An aspartate set between two leucines, at the end of a strand, marked one side of the site on sporulation protein YabP from Coprococcus. It placed a negative charge in the middle of a hydrophobic patch, opposite a helical minibinder of 65 residues.

Target sequence: MAEAANKNKPHKLIIDNRNSMSMTGVTKVISIDTDLVLLVTEQGKLKITGKNMQASTLDLDKGILELTGNFNTMVYSGEKEGALSLKSLFK

Starting binder: PDELFEIAIEALVREEGISYEEAYELIKNSKNYEMIIEAAERYKRRPSSQAFQNFIILLKELLSQ

The predicted pose of the binder on its target:
């Protein structure tokens, strides 16, 4: 099994007027809800909170996610590499 | 799970215009079946037009992988 399925790609997050958001380097989507979006990116887990959030584009082969809504917080957690695989085994 | 599986099937039929049988096979054979079921559960817990759109865009992406 290929252990390095995801290659290191740049992670960018661009927010326009707090109502449009574009991302690269998205590796997994855990959930997309209107008030909570949970993602894994090349730079760690990303939690986005807001209101009326909606995905307008999602393409995990390219690592792209585009959202609209009213964005409140963007919080990174977890580790960038290695430690994520240990944490998943711990669970 | 049968209810959540049906929700995903009906969403795909509605949005892609494919038959029930085609949607059934796509979802059932998906390597992301468990994630699809979890997405359907989140939609079912708080349904709205925006929740449906978020569910369908994620469902289609999970099926394309």
């Amino acid at each position: 099994m290929a252990e390095a399925a995801n290659k290191n790609k740049p992670h960018k997050l661009i927010i326009d007027n707090r109502n449009s958001m574009s991302m690269t380097g998205v590796t997994k989507v855990i959930s997309i809800d209107t008030d909570l979006v949970l993602l894994v990116t090349e730079q760690g887990k990303l939690k986005i909170t807001g209101k009326n959030m909606q995905a307008s584009t999602l393409d995990l082969d390219k690592g792209i996610l585009e959202l609209t809504g009213n964005f409140n917080t963007m919080v990174y957690s977890g580790e960038k590499e290695g430690a994520l695989s240990l944490k998943s085994l711990f669970k | 799970p049968d209810e959540l599986f049906e929700i995903a099937i009906e969403a795909l039929v509605r949005e892609e215009g494919i038959s029930y049988e085609e949607a059934y096979e796509l979802i059932k054979n998906s390597k992301n079946y468990e994630m699809i079921i979890e997405a359907a559960e989140r939609y079912k817990r708080r349904p709205s037009s925006q929740a449906f759109q978020n569910f369908i865009i994620l469902l289609k992406e999970l099926l394309s992988q």

All structures and outcomes described here were computed, and no affinity was measured.

Helix 4 of the binder lay along the target segment from Asn52 to Leu60. Helix 3 and the loop after it faced a second segment, from Val29 to Asp35. Each variant was made from the best design so far, called the current lead, which at first was the starting binder.

The first variant carried Q50Y+E61F, both in helix 4. Binder Gln50 had rested against target Asn52 and hydrogen-bonded to its backbone. Binder Glu61 had lain across target Leu58, Asp59 and Leu60, bonding to the Leu60 backbone despite the nearby like charge of Asp59. With Q50Y+E61F, the binder was predicted to bind far less tightly. It could not be placed reliably on the target. Losing the backbone hydrogen bonds may have outweighed any relief of repulsion, although the effects of the two substitutions could not be separated.

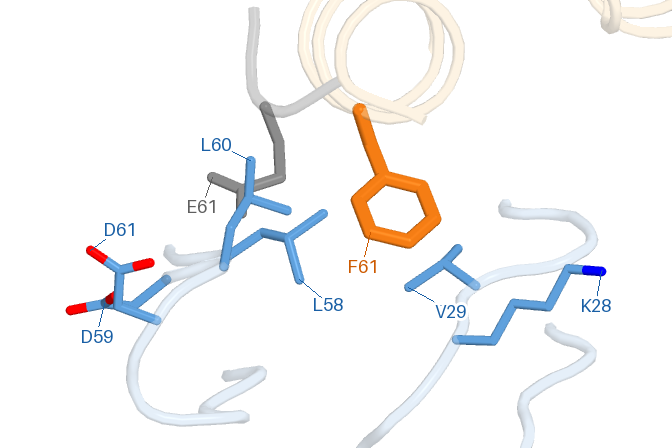
E61F, with the old side chain in gray, the new one in orange and target residues, including Leu58, Asp59 and Leu60, in blue. Only one of the repeated predictions is pictured each time, with dashes for its possible hydrogen bonds; some don't hold up in repeat predictions, and the text doesn't count them.

In E61F+Q65W, the same glutamate was replaced along with binder Gln65, which had grazed target Leu60. This variant engaged the target less strongly in the model than the current lead did. The binder adopted a different pose, with Phe61 against target Ile30, Leu38, Val40, Lys45 and Leu84, and Trp65 against Lys45 to Lys47 and Val75 to Ser77. The aromatic rings apparently favored another surface, showing that extensive new contacts need not make a better interface.

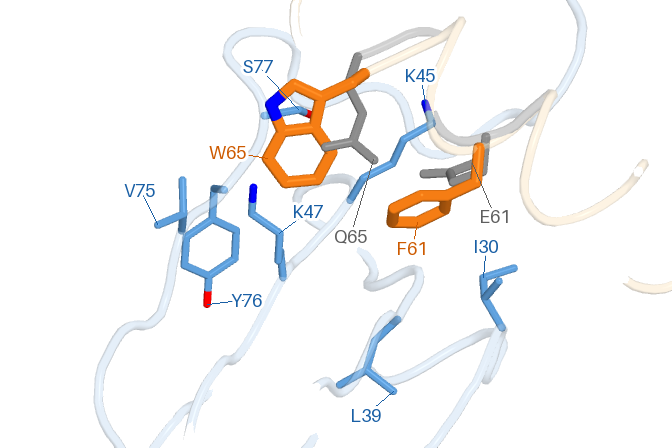
E61F+Q65W near target Ile30, Lys45, Lys47 and Tyr76, with the old binder laid onto the new pose.

A51I enlarged a helix 4 alanine that had lightly touched target Thr34. Predicted affinity after A51I stood below that of the current lead, and no dependable pose emerged. A branched side chain may have needed more room than this position offered.

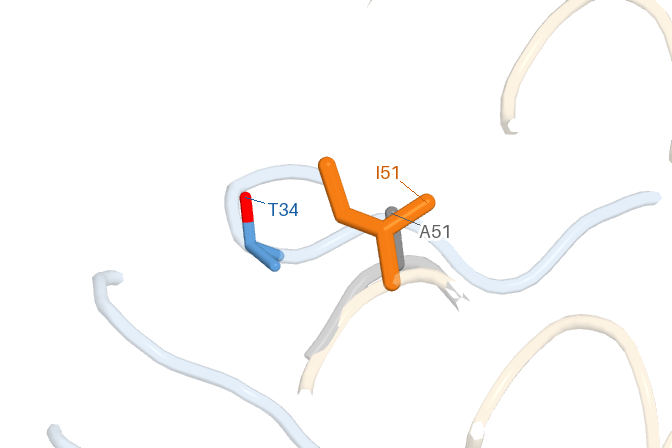
A51I beside target Thr34.

M35F placed a ring on helix 3, where the methionine had just reached target Val29. The M35F variant showed poorer computed binding. Phe35 made only glancing contact with target Lys28, so the rigid ring seemingly gained no useful packing in exchange for the flexible chain.

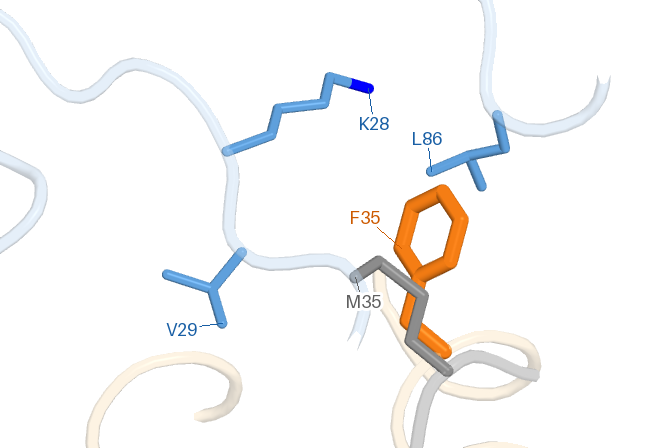
M35F with target Lys28, Val29 and Leu86.

S48L altered the loop before helix 4, where the serine had brushed target Thr34. Following S48L, modelled affinity decreased relative to the current lead. The leucine found no consistent partner on the target and probably added hydrophobic surface without burying it.

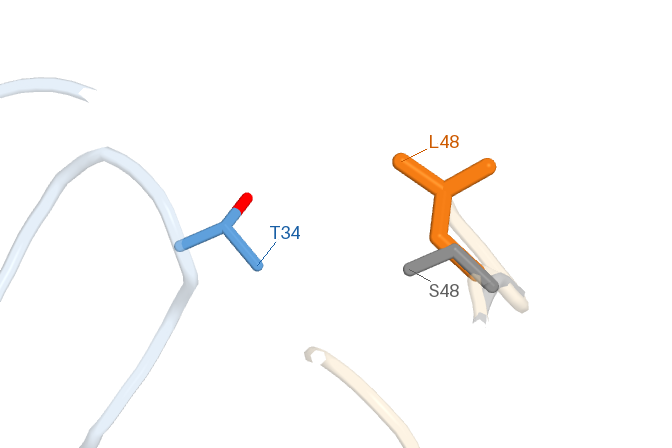
S48L and target Thr34.

E38Y replaced a helix 3 glutamate that had made no lasting contact with the target. When introduced into the binder, E38Y greatly improved predicted binding, and this variant became the current lead. Tyr38 itself only skimmed target Ile30 and Ser31, but binder Met35 now packed against Ile30, while binder Arg42 gave up its hydrogen bond to the Ile30 backbone. The tyrosine, about one helical turn from Met35, probably helped helix 3 settle over the hydrophobic isoleucine, a task ill suited to a carboxylate.

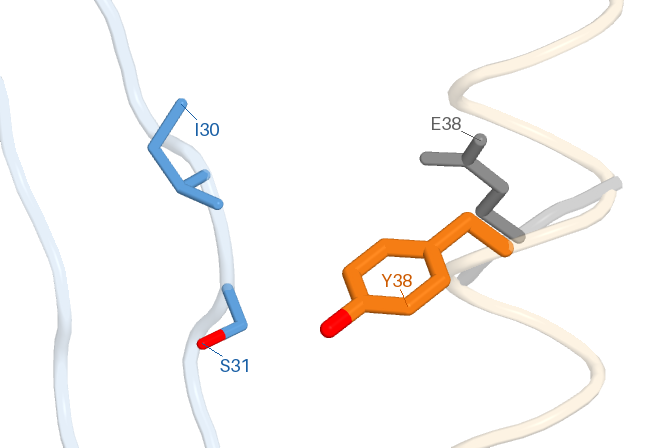
E38Y with target Ile30 and Ser31.

With Tyr38 retained, I57V shortened a helix 4 isoleucine that had covered target Ala55, Thr57 and Leu58. With I57V, the binder was expected to hold the target less tightly. Valine kept only the contact with target Leu58, suggesting that the extra carbon of isoleucine was needed to reach along the strand.

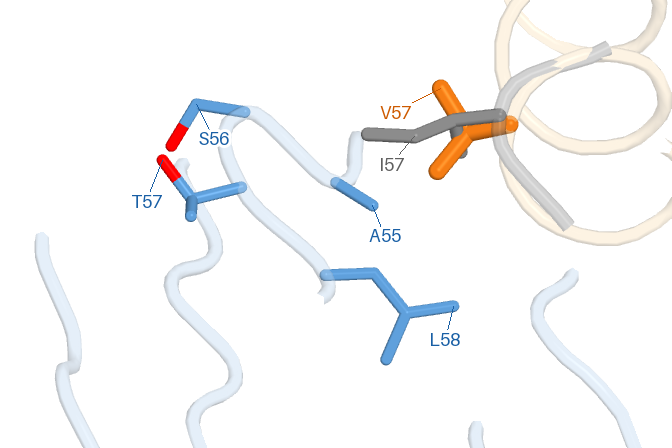
I57V opposite target Ala55, Ser56, Thr57 and Leu58.

I57L+E61V changed the same isoleucine together with binder Glu61, which had spanned target Leu58 to Leu60. This variant was predicted to engage the target much less strongly than the current lead did. Leu57 touched target Ala55 and Leu58 but missed Thr57. Val61 still met both target leucines, but the hydrogen bond to the Leu60 backbone was gone. Either loss could have mattered, and removing the like charge beside target Asp59 evidently did not compensate.

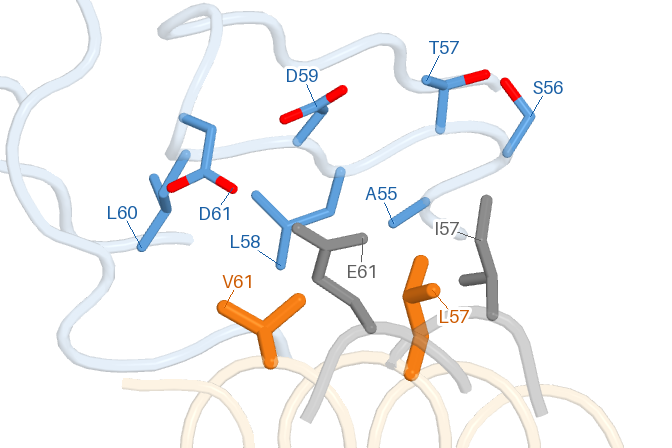
I57L+E61V along target residues Ala55 to Asp61.

L58I exchanged binder Leu58, which had rested on target Val29, for its isomer. Computed affinity after L58I stood far below that of the current lead. The isoleucine contacted target Ile32 instead of Val29. Since size and hydrophobicity were essentially unchanged, shape was the likely cause: branching next to the backbone redirects a side chain and is also less favorable in a helix.

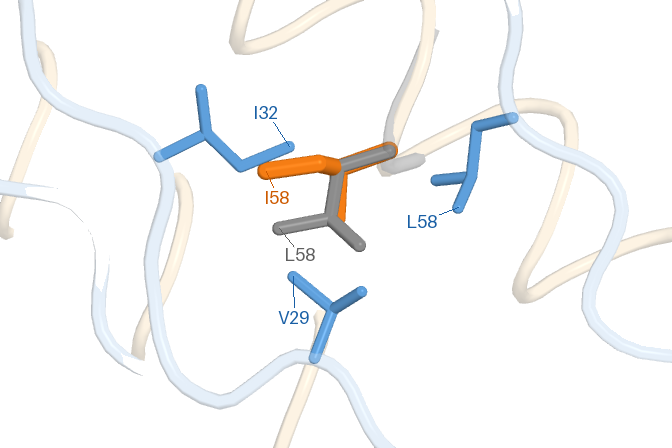
L58I among target Val29, Ile32 and Leu58.

A51Y put an aromatic ring in place of the binder alanine that had grazed target Thr34. The A51Y variant showed much poorer binding in the prediction. Tyr51 did pack against target Asp33 and Thr34, yet the added contact brought no net benefit. Together with A51I, this suggested that a small residue here let helix 4 sit close to the target loop.

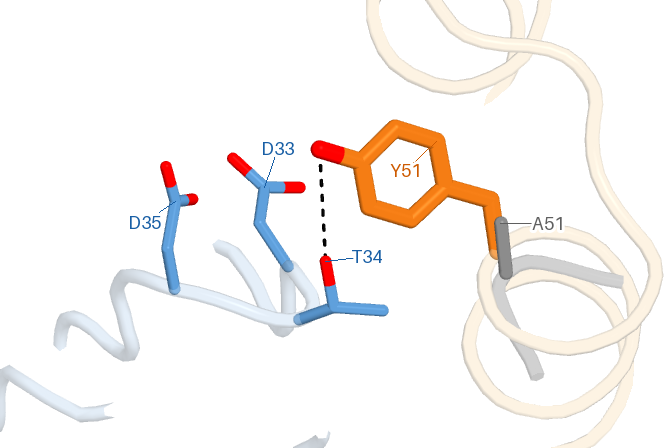
A51Y beside target Asp33, Thr34 and Asp35.

R42Q+N54D altered both contacting helices. In the current lead, binder Arg42 had lain against target Ser31 and formed a salt bridge with Asp33. Binder Asn54 had packed against target Ile32 and Gln54 while hydrogen-bonding to the backbone of Met53 and Ala55. Following these substitutions, predicted affinity decreased sharply, and the pose became uncertain. Glutamine lacks the charge for a salt bridge, and aspartate lacks the amide that lets asparagine donate hydrogen bonds as well as accept them. Either change might have been responsible.

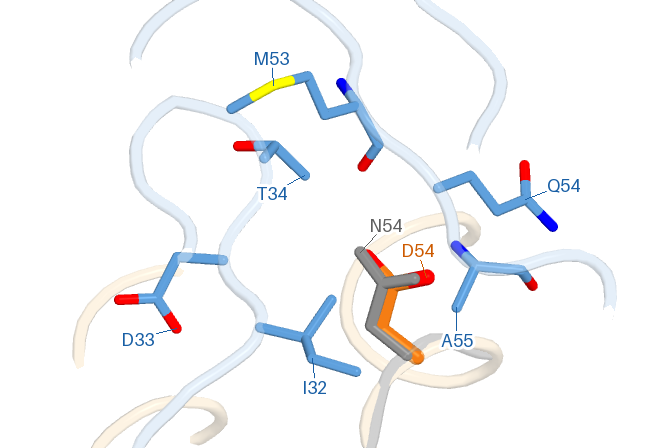
N54D near target Ile32, Met53, Gln54 and Ala55, with the variant laid onto the earlier design's pose.

N54I+Q65I replaced that backbone-bonding asparagine and the terminal binder Gln65, which had brushed target Leu60 and Asp61. When introduced together, the substitutions severely impaired modelled binding. No trustworthy placement was found. An isoleucine side chain cannot hydrogen-bond, which made position 54 the likelier source of the loss, though it was not tested alone.

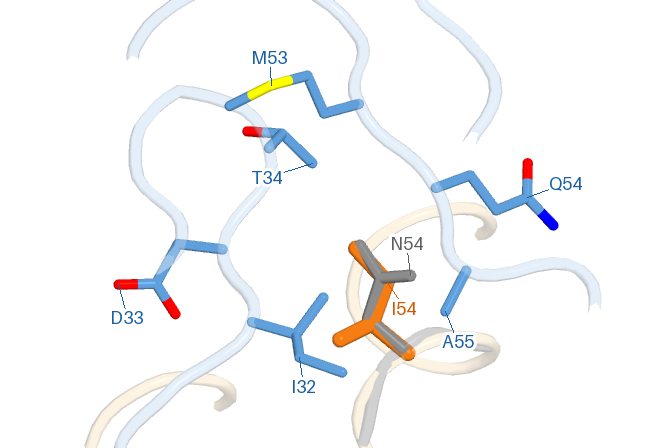
N54I near target Ile32, Met53, Gln54 and Ala55, with the variant superimposed on the earlier design's pose.

Y38A removed the binder ring that had skimmed target Ile30 and Ser31. With Y38A, the binder was computed to bind far less tightly. Ala38 had no stable contact with the target, and binder Met35 lost its packing on Ile30. The earlier gain therefore seemed to depend on the tyrosine itself, since alanine also lacked the original negative charge but could not stand in for the ring.

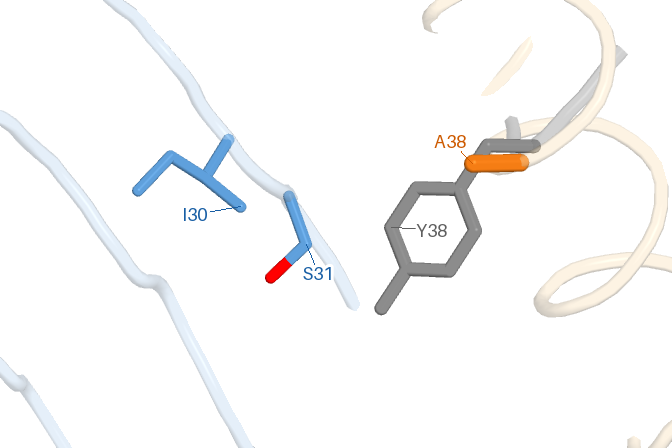
Y38A with target Ile30 and Ser31.

Q50A+S64R changed opposite ends of helix 4. Binder Gln50 had touched target Asn52 and bonded to its backbone, whereas Ser64 had no regular partner. The variant was predicted to engage the target more strongly than the current lead did, and it took over that role, with Tyr38 retained. Arg64 formed salt bridges with target Asp59 and Asp61, Ala50 lay against target Gln54, and binder Ile57 gained contact with Ser56. A positive charge beside the aspartates was a plausible source of the gain, but the alanine may also have helped the helix seat itself. The hydrogen bond to Asn52 was dispensable in this combination.

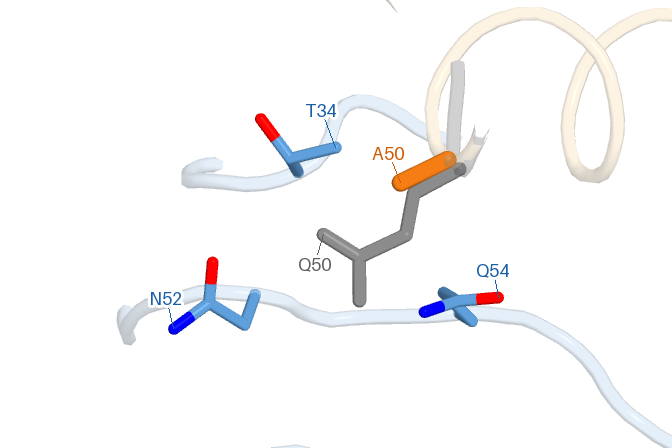
Q50A with target Thr34, Asn52 and Gln54.

E34D+A51I shortened binder Glu34, which had no persistent target contact, and again enlarged the alanine that grazed target Thr34. Expected affinity after E34D+A51I stood far below that of the current lead. Asp34 remained without a partner, and Ile51 still only brushed Thr34, so the contacts did not explain the loss. The result was nevertheless consistent with the earlier substitutions at position 51.

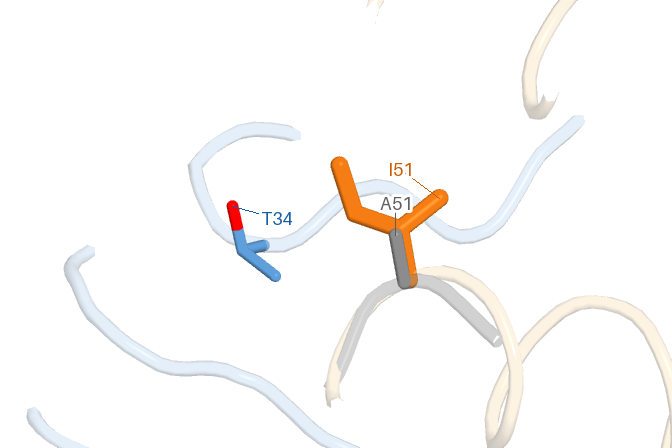
A51I next to target Thr34.

N32L+M35A replaced a binder loop asparagine that had no steady partner and the methionine that had packed against target Ile30. This variant showed poorer predicted binding. Leu32 just reached target Leu60, while Ala35 made only faint contact with Val29 and Ile30. Thinner coverage of Ile30 was a reasonable explanation, although an effect of the leucine could not be excluded.

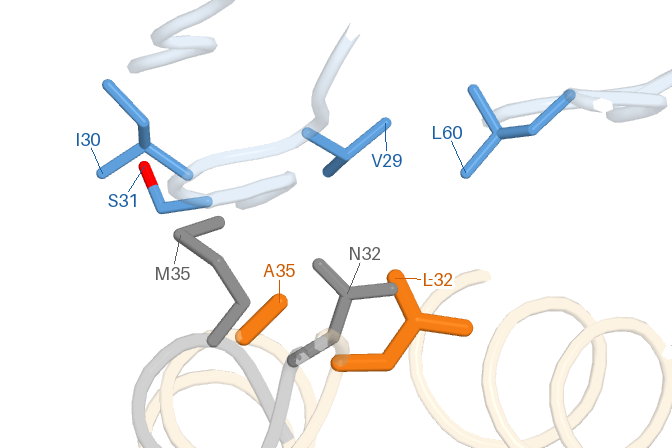
N32L+M35A near target Val29, Ile30 and Leu60, with the old binder laid onto the new pose.

Y38M+N54W exchanged binder Tyr38, which by then packed against target Ile30, and Asn54, still bonded to the backbone of target Met53 and Ala55. Following these substitutions, computed affinity fell steeply relative to the current lead. The binder had no well-defined position on the target. Tryptophan was probably too large for the space the asparagine had occupied, and loss of the tyrosine ring may have added to the cost.

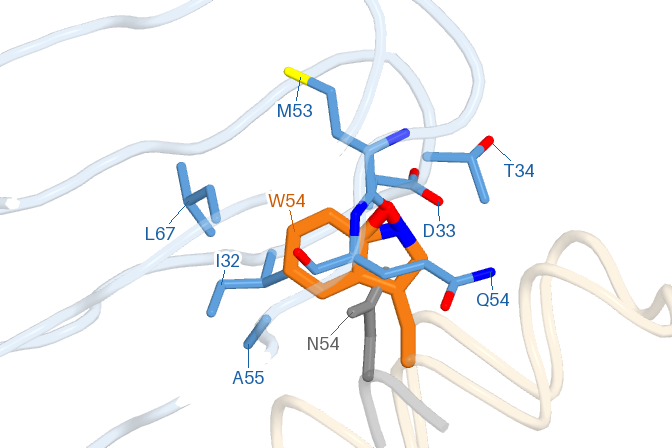
N54W among target Ile32, Met53, Gln54, Ala55 and Leu67.

The best design overall carried E38Y+Q50A+S64R. It was predicted to bind far better than the starting binder, and its interface was modelled with confidence.

Final binder: PDELFEIAIEALVREEGISYEEAYELIKNSKNYEMIIYAAERYKRRPSSAAFQNFIILLKELLRQ

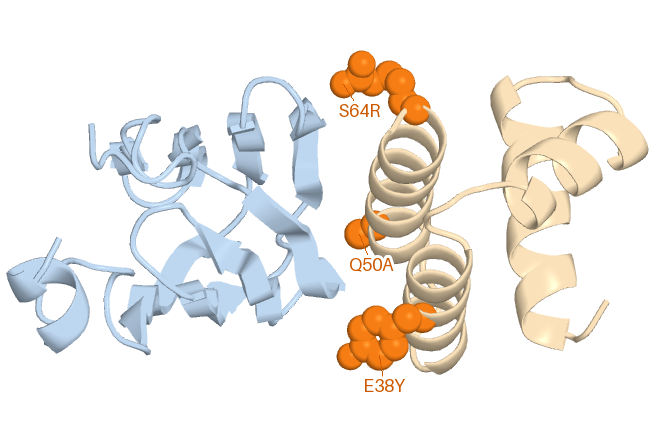
The final complex, with the target in pale blue, the binder in pale orange and the side chains of E38Y+Q50A+S64R as orange spheres.

Taken together, the predictions favored a binder whose helix 4 closely matched the target strands. At its center were an asparagine at position 54, bonding to the backbone of target Met53 and Ala55, an isoleucine at 57, reaching from target Ala55 to Leu58, and a leucine at 58, resting on target Val29. A small side chain was preferred at 51, and alanine served at 50 when paired with Arg64. On helix 3, the predictions favored tyrosine at 38 and methionine at 35, which together covered target Ile30.

Around this core, the favored design met acidic residues with positive charge: binder Arg42 paired with target Asp33, Arg46 with Asp35, and Arg64 with Asp59 and Asp61. Binder Gln65 also hydrogen-bonded to target Asp61, and binder Glu61 kept its bond to the Leu60 backbone despite the neighboring Asp59. Every variant that replaced binder Asn54 or Glu61 fared worse, though each carried a second substitution. The predictions also argued against bulk at 51, leucine at 48, phenylalanine at 35, loss of the ring at 38, and even conservative changes of shape at 57 and 58.